Q: The target is an Hpt domain-containing protein from Treponema sp.: MTIRECYEKSGEDFNEVYERLLSEDRIIRFAIKFFETPEFSELEKALEEKNADAAFRAAHTFKGNALSMGFLVLAQKVSDIVELLRPRPSAEPGLDEALALFKDFKTEYERIKDIFQELQ

The starting design is an 81-residue minibinder: MSLRERRRFRRRFRRAGRGSRRLQRRALRFFLGGYLPDIIRTLFRLLRRAANGNGDSKETAKKIVNAIDEIQDIIILLAIL

Backbone model:
């Protein structure tokens, strides 16, 4: 499967990413790097440990990485988790709600990761 | 979620300002800034391996050239973003 086909099957916009990166070779290299970064597993671990600060940092970094590569559905889903975990002086972080949203986010992440494993 | 539903979802996210093209470009600059230290660290590890005569010298030299090429490419991209 080509890099364009991977983006199209994912339901993301390849042309939008190409406008920023200007090369299919760059998109391929950075997509591989995206799935190698530890922020997904760090977020999962932090939520299981109820470590809101670590979960916020991992979610926030993952959101940036997803935005950079044009994975907007992933970026939106993790953005909801970021807002639940954002430190606020007058409120406790929403760990239970974040964990609930994480299940749907994980399903989307694994779907996209499986598609990009078909990249040649 | 269908591909049509995903496209609608993406469009709403962009219009809400949290997924705008401006933010996508800014995020890319930050992503590249985090990626660059990893490549530089790898380059110095390869240089130390070469200096000590460890491993296949031709393969190590090829990996060094590839790391330098990637650093240059990222710097050029950052300059035009």
């Amino acid at each position: 499967m080509t890099i364009r086909e991977c983006y199209e099957k994912s339901g993301e916009d390849f042309n939008e990413v190409y406008e920023r990166l200007l090369s299919e070779d760059r998109i391929i290299r950075f997509a591989i790097k995206f799935f190698e970064t530890p922020e997904f597993s760090e977020l999962e671990k932090a939520l299981e440990e109820k470590n809101a600060d670590a979960a916020f940092r991992a979610a926030h970094t993952f959101k940036g990485n997803a935005l950079s590569m044009g994975f907007l559905v992933l970026a939106q889903k993790v953005s909801d988790i970021v807002e639940l975990l954002r430190p606020r002086p007058s409120a406790e972080p929403g760990l239970d709600e974040a964990l609930a949203l994480f299940k749907d986010f994980k399903t989307e992440y694994e779907r996209i990761k499986d598609i990009f494993q078909e990249l040649q | 979620m269908s591909l049509r539903e995903r496209r609608r979802f993406r469009r709403r996210f962009r219009r809400a300002g949290r997924g705008s093209r401006r933010l996508q470009r800014r995020a890319l600059r930050f992503f590249l800034g985090g990626y660059l230290p990893d490549i530089i660290r790898t380059l110095f590890r390869l240089l130390r391996r070469a200096a000590n005569g460890n491993g296949d010298s031709k393969e190590t030299a090829k990996k060094i050239v590839n790391a330098i090429d990637e650093i240059q490419d990222i710097i050029i991209l950052l300059a035009i973003l």

How does it sit?

A: These structures and binding changes are computed, not measured. The binder's first helix lies against target Leu72, Val73 and Gln76, with salt bridges to nearby glutamates. Its second crosses target Gly64 to Ser68 and reaches Phe30 and Lys33. Its third faces target Arg26, Arg29 and Phe30.

Q: Binder Tyr35, in helix two, packs against target Phe30 and Lys33. Predicted binding after Tyr35Trp: up, down or flat?

A: Down, sharply. The variant has no reliable pose, so whether the larger ring is crowded remains unclear.

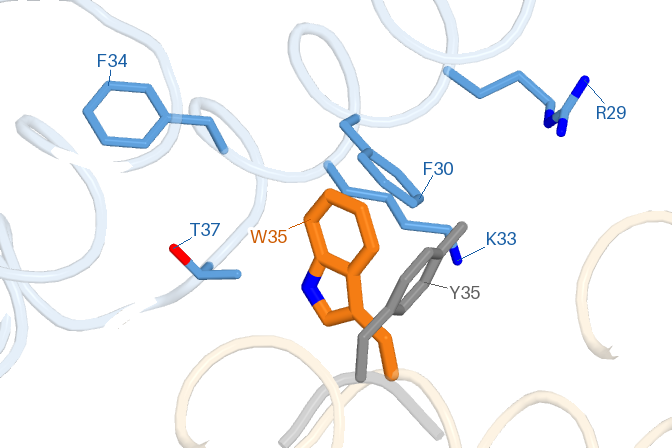
Tyr35Trp near target Phe30 and Lys33, with the old side chain gray, the new one orange and target residues blue. Each close-up shows one of several predicted models, with close polar atoms joined by dashes; the text counts only contacts that most of the models share.

Q: Binder Leu77 contacts target Arg26 and Phe30, while Leu3 grazes target Glu8 to Gly11 and Ile80 grazes Leu22. Does Leu3Lys+Leu77Phe+Ile80Val reduce predicted affinity?

A: Yes, greatly. Binder Phe77 trades target Phe30 for Leu21, Lys3 and Val80 make no lasting contact, and helix one loses some packing. The ring may fit poorly, but the edits cannot be separated.

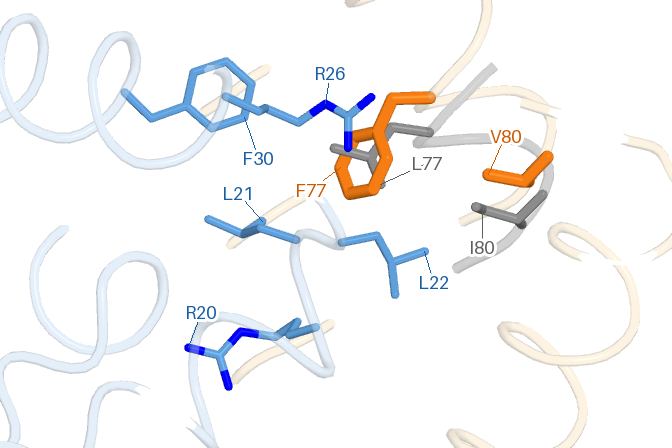
Leu77Phe+Ile80Val near target Leu21, Leu22, Arg26 and Phe30.

Q: Binder Phe9 rests on target Val73 and Gln76, and Arg18, in a loop, bonds to target Ser79 and Asp80 near Lys63. With Phe9Tyr+Arg18Gln+Tyr35Lys, would modelled binding get stronger?

A: No, it would weaken greatly, with no dependable pose. Losing the ring that covers target Phe30 is one possible cause.

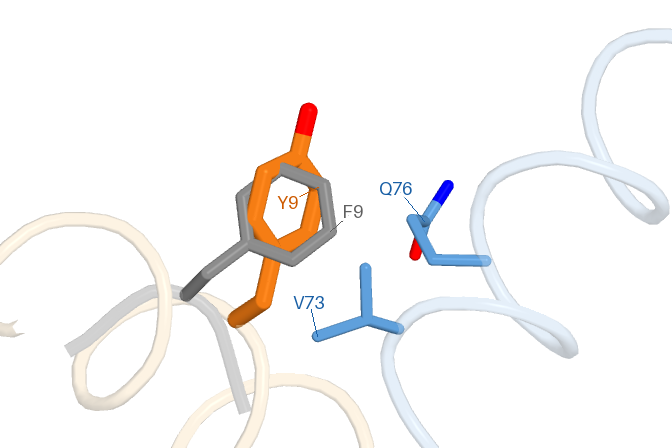
Phe9Tyr beside target Val73 and Gln76.

Q: Binder Glu70 forms a salt bridge with target Arg29. Is Leu3Phe+Tyr35Asn+Glu70Asp deleterious to predicted binding?

A: Yes, severely, and the pose is uncertain. Asparagine offers little nonpolar surface and aspartate has less reach, though neither is tested alone.

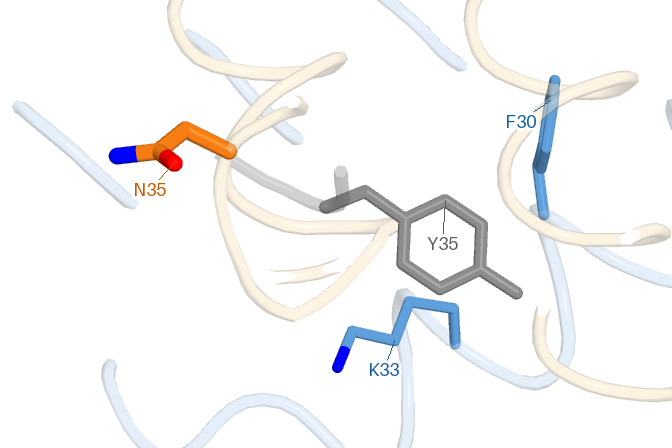
Tyr35Asn, overlaid on the earlier pose, beside target Phe30 and Lys33.

Q: Binder Phe13 lies across target Leu72, Ala75, Gln76 and Ser79. Which way does computed binding go after Phe9Ile+Phe13Leu+Tyr35Lys?

A: Far down, without a trustworthy pose. Removing three aromatic rings at once may sacrifice too much packing.

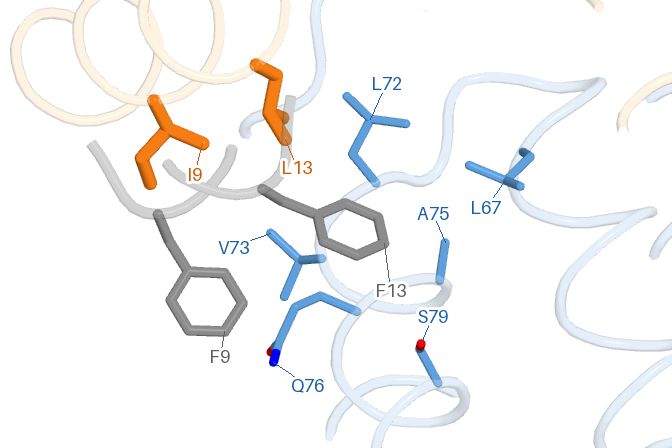
Phe9Ile+Phe13Leu, overlaid on the earlier pose, near target Leu72, Val73 and Gln76.

Q: Binder Arg10 pairs with target Glu12 and Glu16 and touches Asp13 and Leu72. Does Phe9Leu+Arg10Tyr+Phe13Tyr lower expected affinity?

A: Yes, by a lot, and no pose is convincing. Tyrosine cannot replace those salt bridges, but any of the three edits could be responsible.

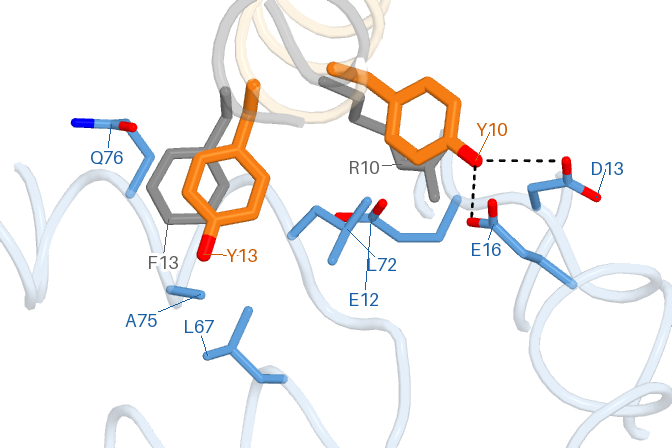
Arg10Tyr+Phe13Tyr near target Glu12, Glu16, Leu72 and Gln76.

Q: If the binder carried only Phe9Ile, facing target Val73 and Gln76, would predicted binding strengthen?

A: Yes, it would, and this becomes the running best. Isoleucine keeps both contacts, although binder Phe13 loses target Leu72. A compact branched chain may fit this patch better, which suggests the earlier triple containing it suffered from its other edits.

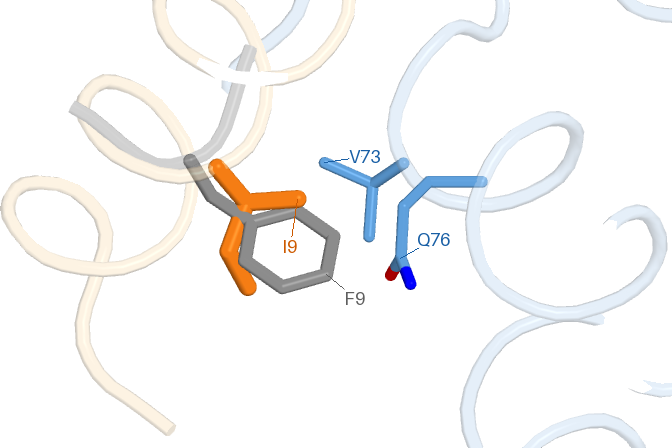
Phe9Ile against target Val73 and Gln76.

Q: Binder Tyr35 still touches target Phe30 and Lys33, Glu70 pairs with Arg29, and Ile80 brushes Leu22. Is Tyr35Trp+Glu70Thr+Ile80Arg deleterious in the model?

A: No, it is advantageous, and all three carry forward. Binder Trp35 keeps both partners, Thr70 hydrogen-bonds to target Arg29, and Arg80 skims target Arg20 and Leu22. Tryptophan alone hurt the starting design, so its effect apparently depends on the accompanying edits.

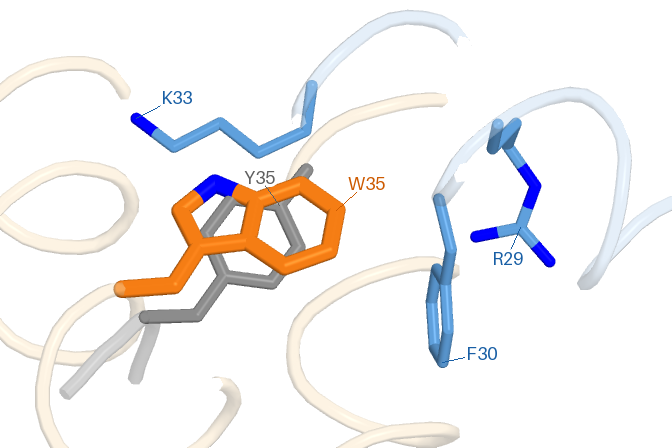
Tyr35Trp near target Arg29, Phe30 and Lys33.

Q: Binder Ala27 sits against target Gly64 and Leu67, its backbone hydrogen-bonded to Ser68. Predicted binding after Ala27Ile?

A: Down steeply, with no reliable pose. Alanine against glycine lets helices approach closely, and isoleucine probably forces them apart.

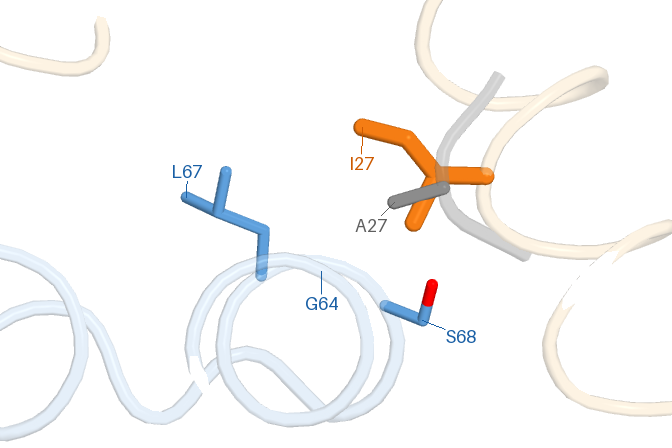
Ala27Ile facing target Gly64, Leu67 and Ser68.

Q: In the running best, binder Arg21 forms a salt bridge with target Glu19. Does Arg21Lys reduce computed affinity?

A: No, it leaves it about the same, and is not kept. Lysine preserves the bridge and touches target Glu16, so either positive side chain seems adequate.

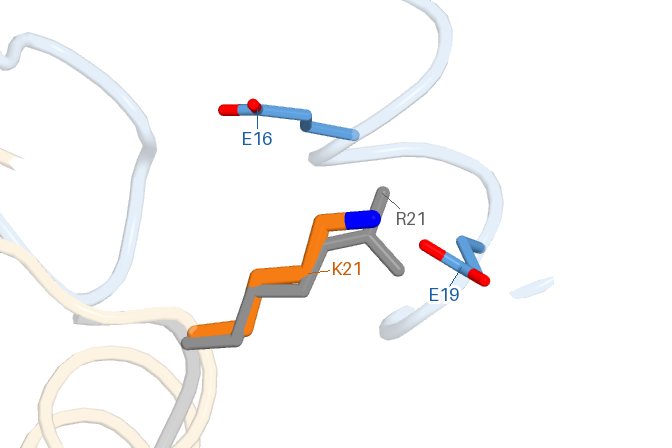
Arg21Lys near target Glu16 and Glu19.

Q: Binder Arg10 pairs with target Glu12 and Glu16, Arg18 pairs with Asp80, and Trp35 covers Phe30 and Lys33. Would Arg10Ala+Arg18Pro+Trp35Tyr strengthen modelled binding?

A: No, it would weaken instead. Binder Ala10 retains only target Leu72, Pro18 grazes target Lys63 and Leu67, and Tyr35 keeps both partners. Lost salt bridges, a stiffer loop or the smaller ring could each contribute.

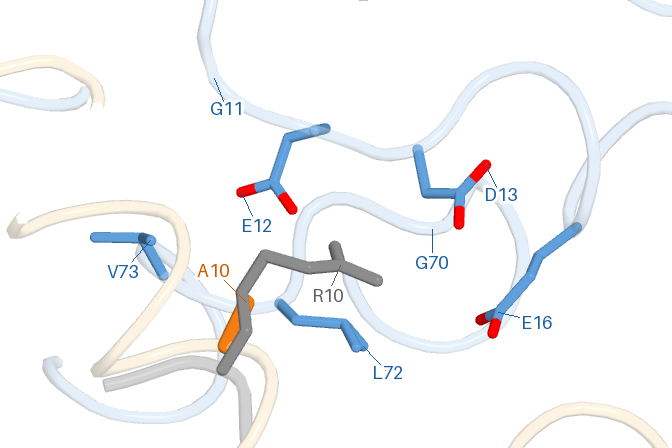
Arg10Ala near target Glu12, Glu16 and Leu72.

Q: Is Arg18Gln alone, at the binder's link to target Asp80, deleterious to predicted binding?

A: No, it is neutral, and the running best stands. Glutamine hydrogen-bonds to target Lys63 and Ser79, plausibly compensating for the salt bridge.

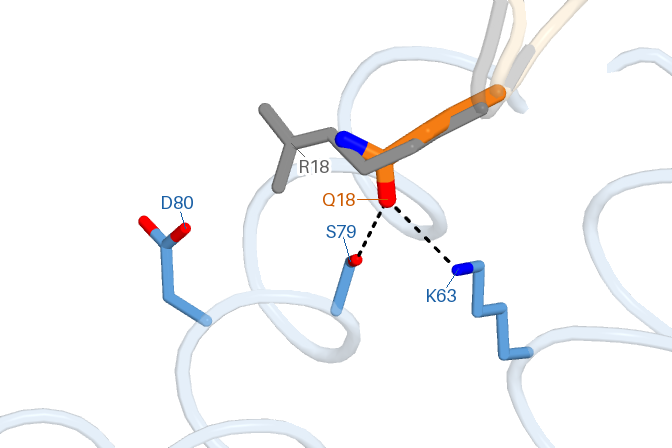
Arg18Gln among target Lys63, Ser79 and Asp80.

Q: Binder Leu77 now touches target Leu21 and Phe30, while Ile40 has no stable partner. Expected binding after Arg18Gln+Ile40Lys+Leu77Thr?

A: Flat, so nothing is kept. Binder Gln18 bonds to target Lys63, Lys40 stays unengaged, and Thr77 retains target Phe30 but loses Leu21. A smaller residue seems tolerable there.

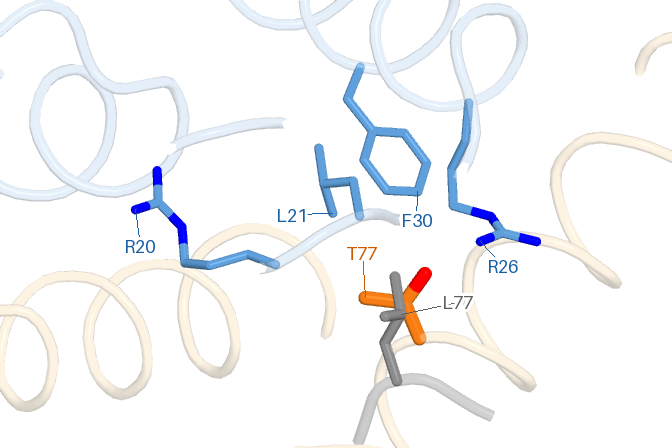
Leu77Thr near target Leu21 and Phe30.

Q: Binder Arg6 packs against target Val73 and the like-charged Arg111, and pairs with Glu108. Does Arg6Glu reduce predicted affinity?

A: Yes, drastically, leaving no credible pose. Glutamate might suit target Arg111, but repulsion from Glu108 and lost packing probably outweigh that.

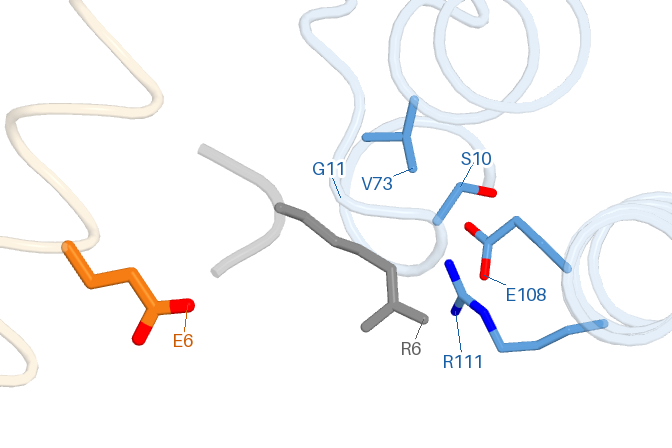
Arg6Glu, overlaid on the earlier pose, near target Val73, Glu108 and Arg111.

Q: Binder Asn66 lightly touches target Arg29, and Arg10 and Arg18 hold their salt bridges. With Arg10Ala+Arg18Gln+Asn66Asp, would computed binding get stronger?

A: No, it would stay about the same, and the running best remains. Binder Ala10 touches target Leu72, Gln18 bonds to target Ser79, and Asp66 finds no steady partner. Those bridges look dispensable here, pointing toward proline or the tyrosine reversion in the earlier Arg10Ala variant.

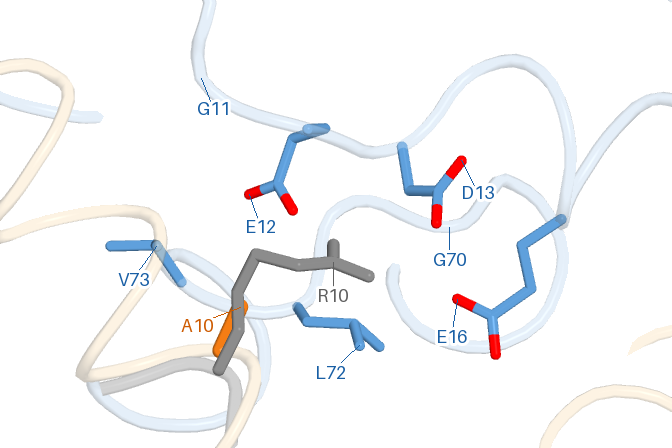
Arg10Ala near target Glu12, Asp13, Glu16 and Leu72.

Q: Binder Arg14 pairs with target Glu16 and touches Leu72, binder Arg29 has no regular partner, and Leu77 meets target Leu21 and Phe30. Is Arg14Lys+Arg29Lys+Leu77Thr deleterious to modelled binding?

A: No, it helps, and becomes the running best. The edited positions keep the same contacts, while binder Phe31 gains target Phe34 and Met69, and two backbone hydrogen bonds to target Ser68 disappear. Helix two may settle more snugly, but no single edit can be credited.

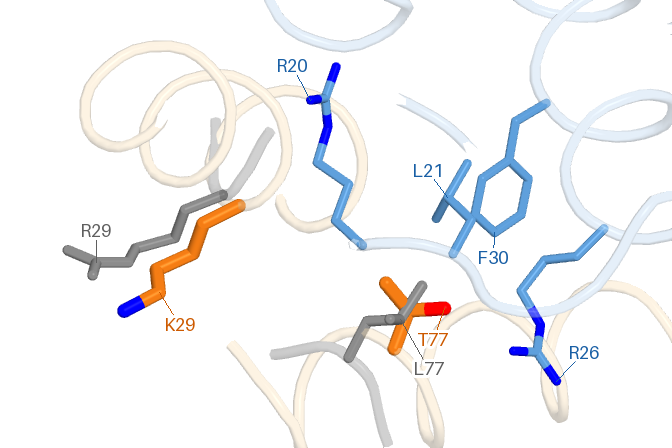
Leu77Thr+Arg29Lys near target Leu21, Arg26 and Phe30.

Q: Binder Leu3 grazes target Glu8 to Gly11, Thr70 hydrogen-bonds to target Arg29, and Arg80 now bonds to target Arg20's backbone and touches Leu22. Predicted binding after Leu3His+Thr70Glu+Arg80Met?

A: Down, heavily. Binder His3 gains a bond to target Lys9's backbone and touches Gly11, but Glu70 only brushes target Arg29, and Met80 keeps just Leu22. Binder Asn66 also loses a hydrogen bond to target Arg29. Helix three's loosened hold is a plausible cause.

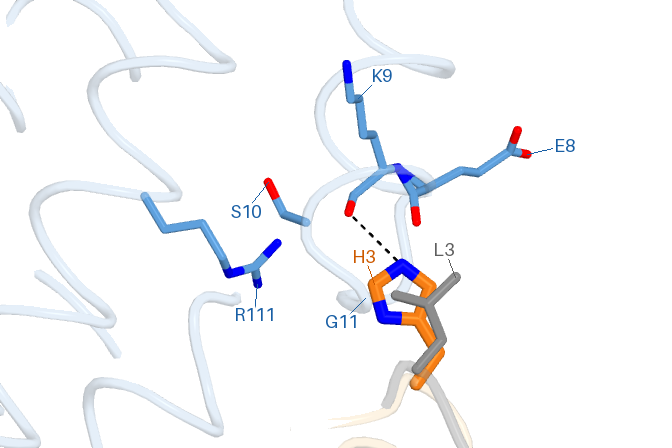
Leu3His near target Lys9 and Gly11.

Q: Which design is best overall?

A: The one carrying Phe9Ile+Arg14Lys+Arg29Lys+Tyr35Trp+Glu70Thr+Leu77Thr+Ile80Arg. It has a confident modelled interface and is predicted to bind far better than the start.

Its sequence is: MSLRERRRIRRRFKRAGRGSRRLQRRALKFFLGGWLPDIIRTLFRLLRRAANGNGDSKETAKKIVNAIDTIQDIIITLARL

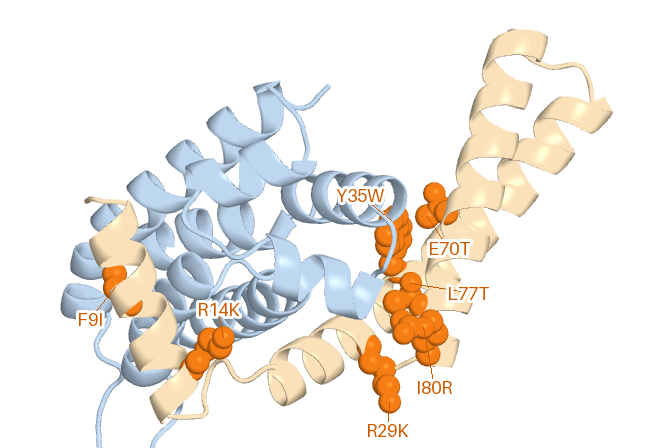
The final complex, with the target pale blue, the binder pale orange and the changed side chains as orange spheres.

Q: What does this target want from a binder?

A: The predictions favor arginine at binder position 6, beside target Glu108, isoleucine at 9, against target Val73, and a small residue at 27, against target Gly64. Those preferences rest on single edits.

With less direct evidence, they favor aromatic rings at binder 13, 31 and 35, the last covering target Phe30 and Lys33. Helix three does well with Asp73 and Thr70 engaging target Arg26 and Arg29, a modest side chain at 77, and arginine at 80. Lysine serves at binder 14 and 21, while 10 and 18 can give up their charge.

Avoid a negative charge at binder 6 and bulk at 27, and be wary of removing the ring at 35. Even tryptophan there is favored only in combination, so each edit needs judging within the design that carries it.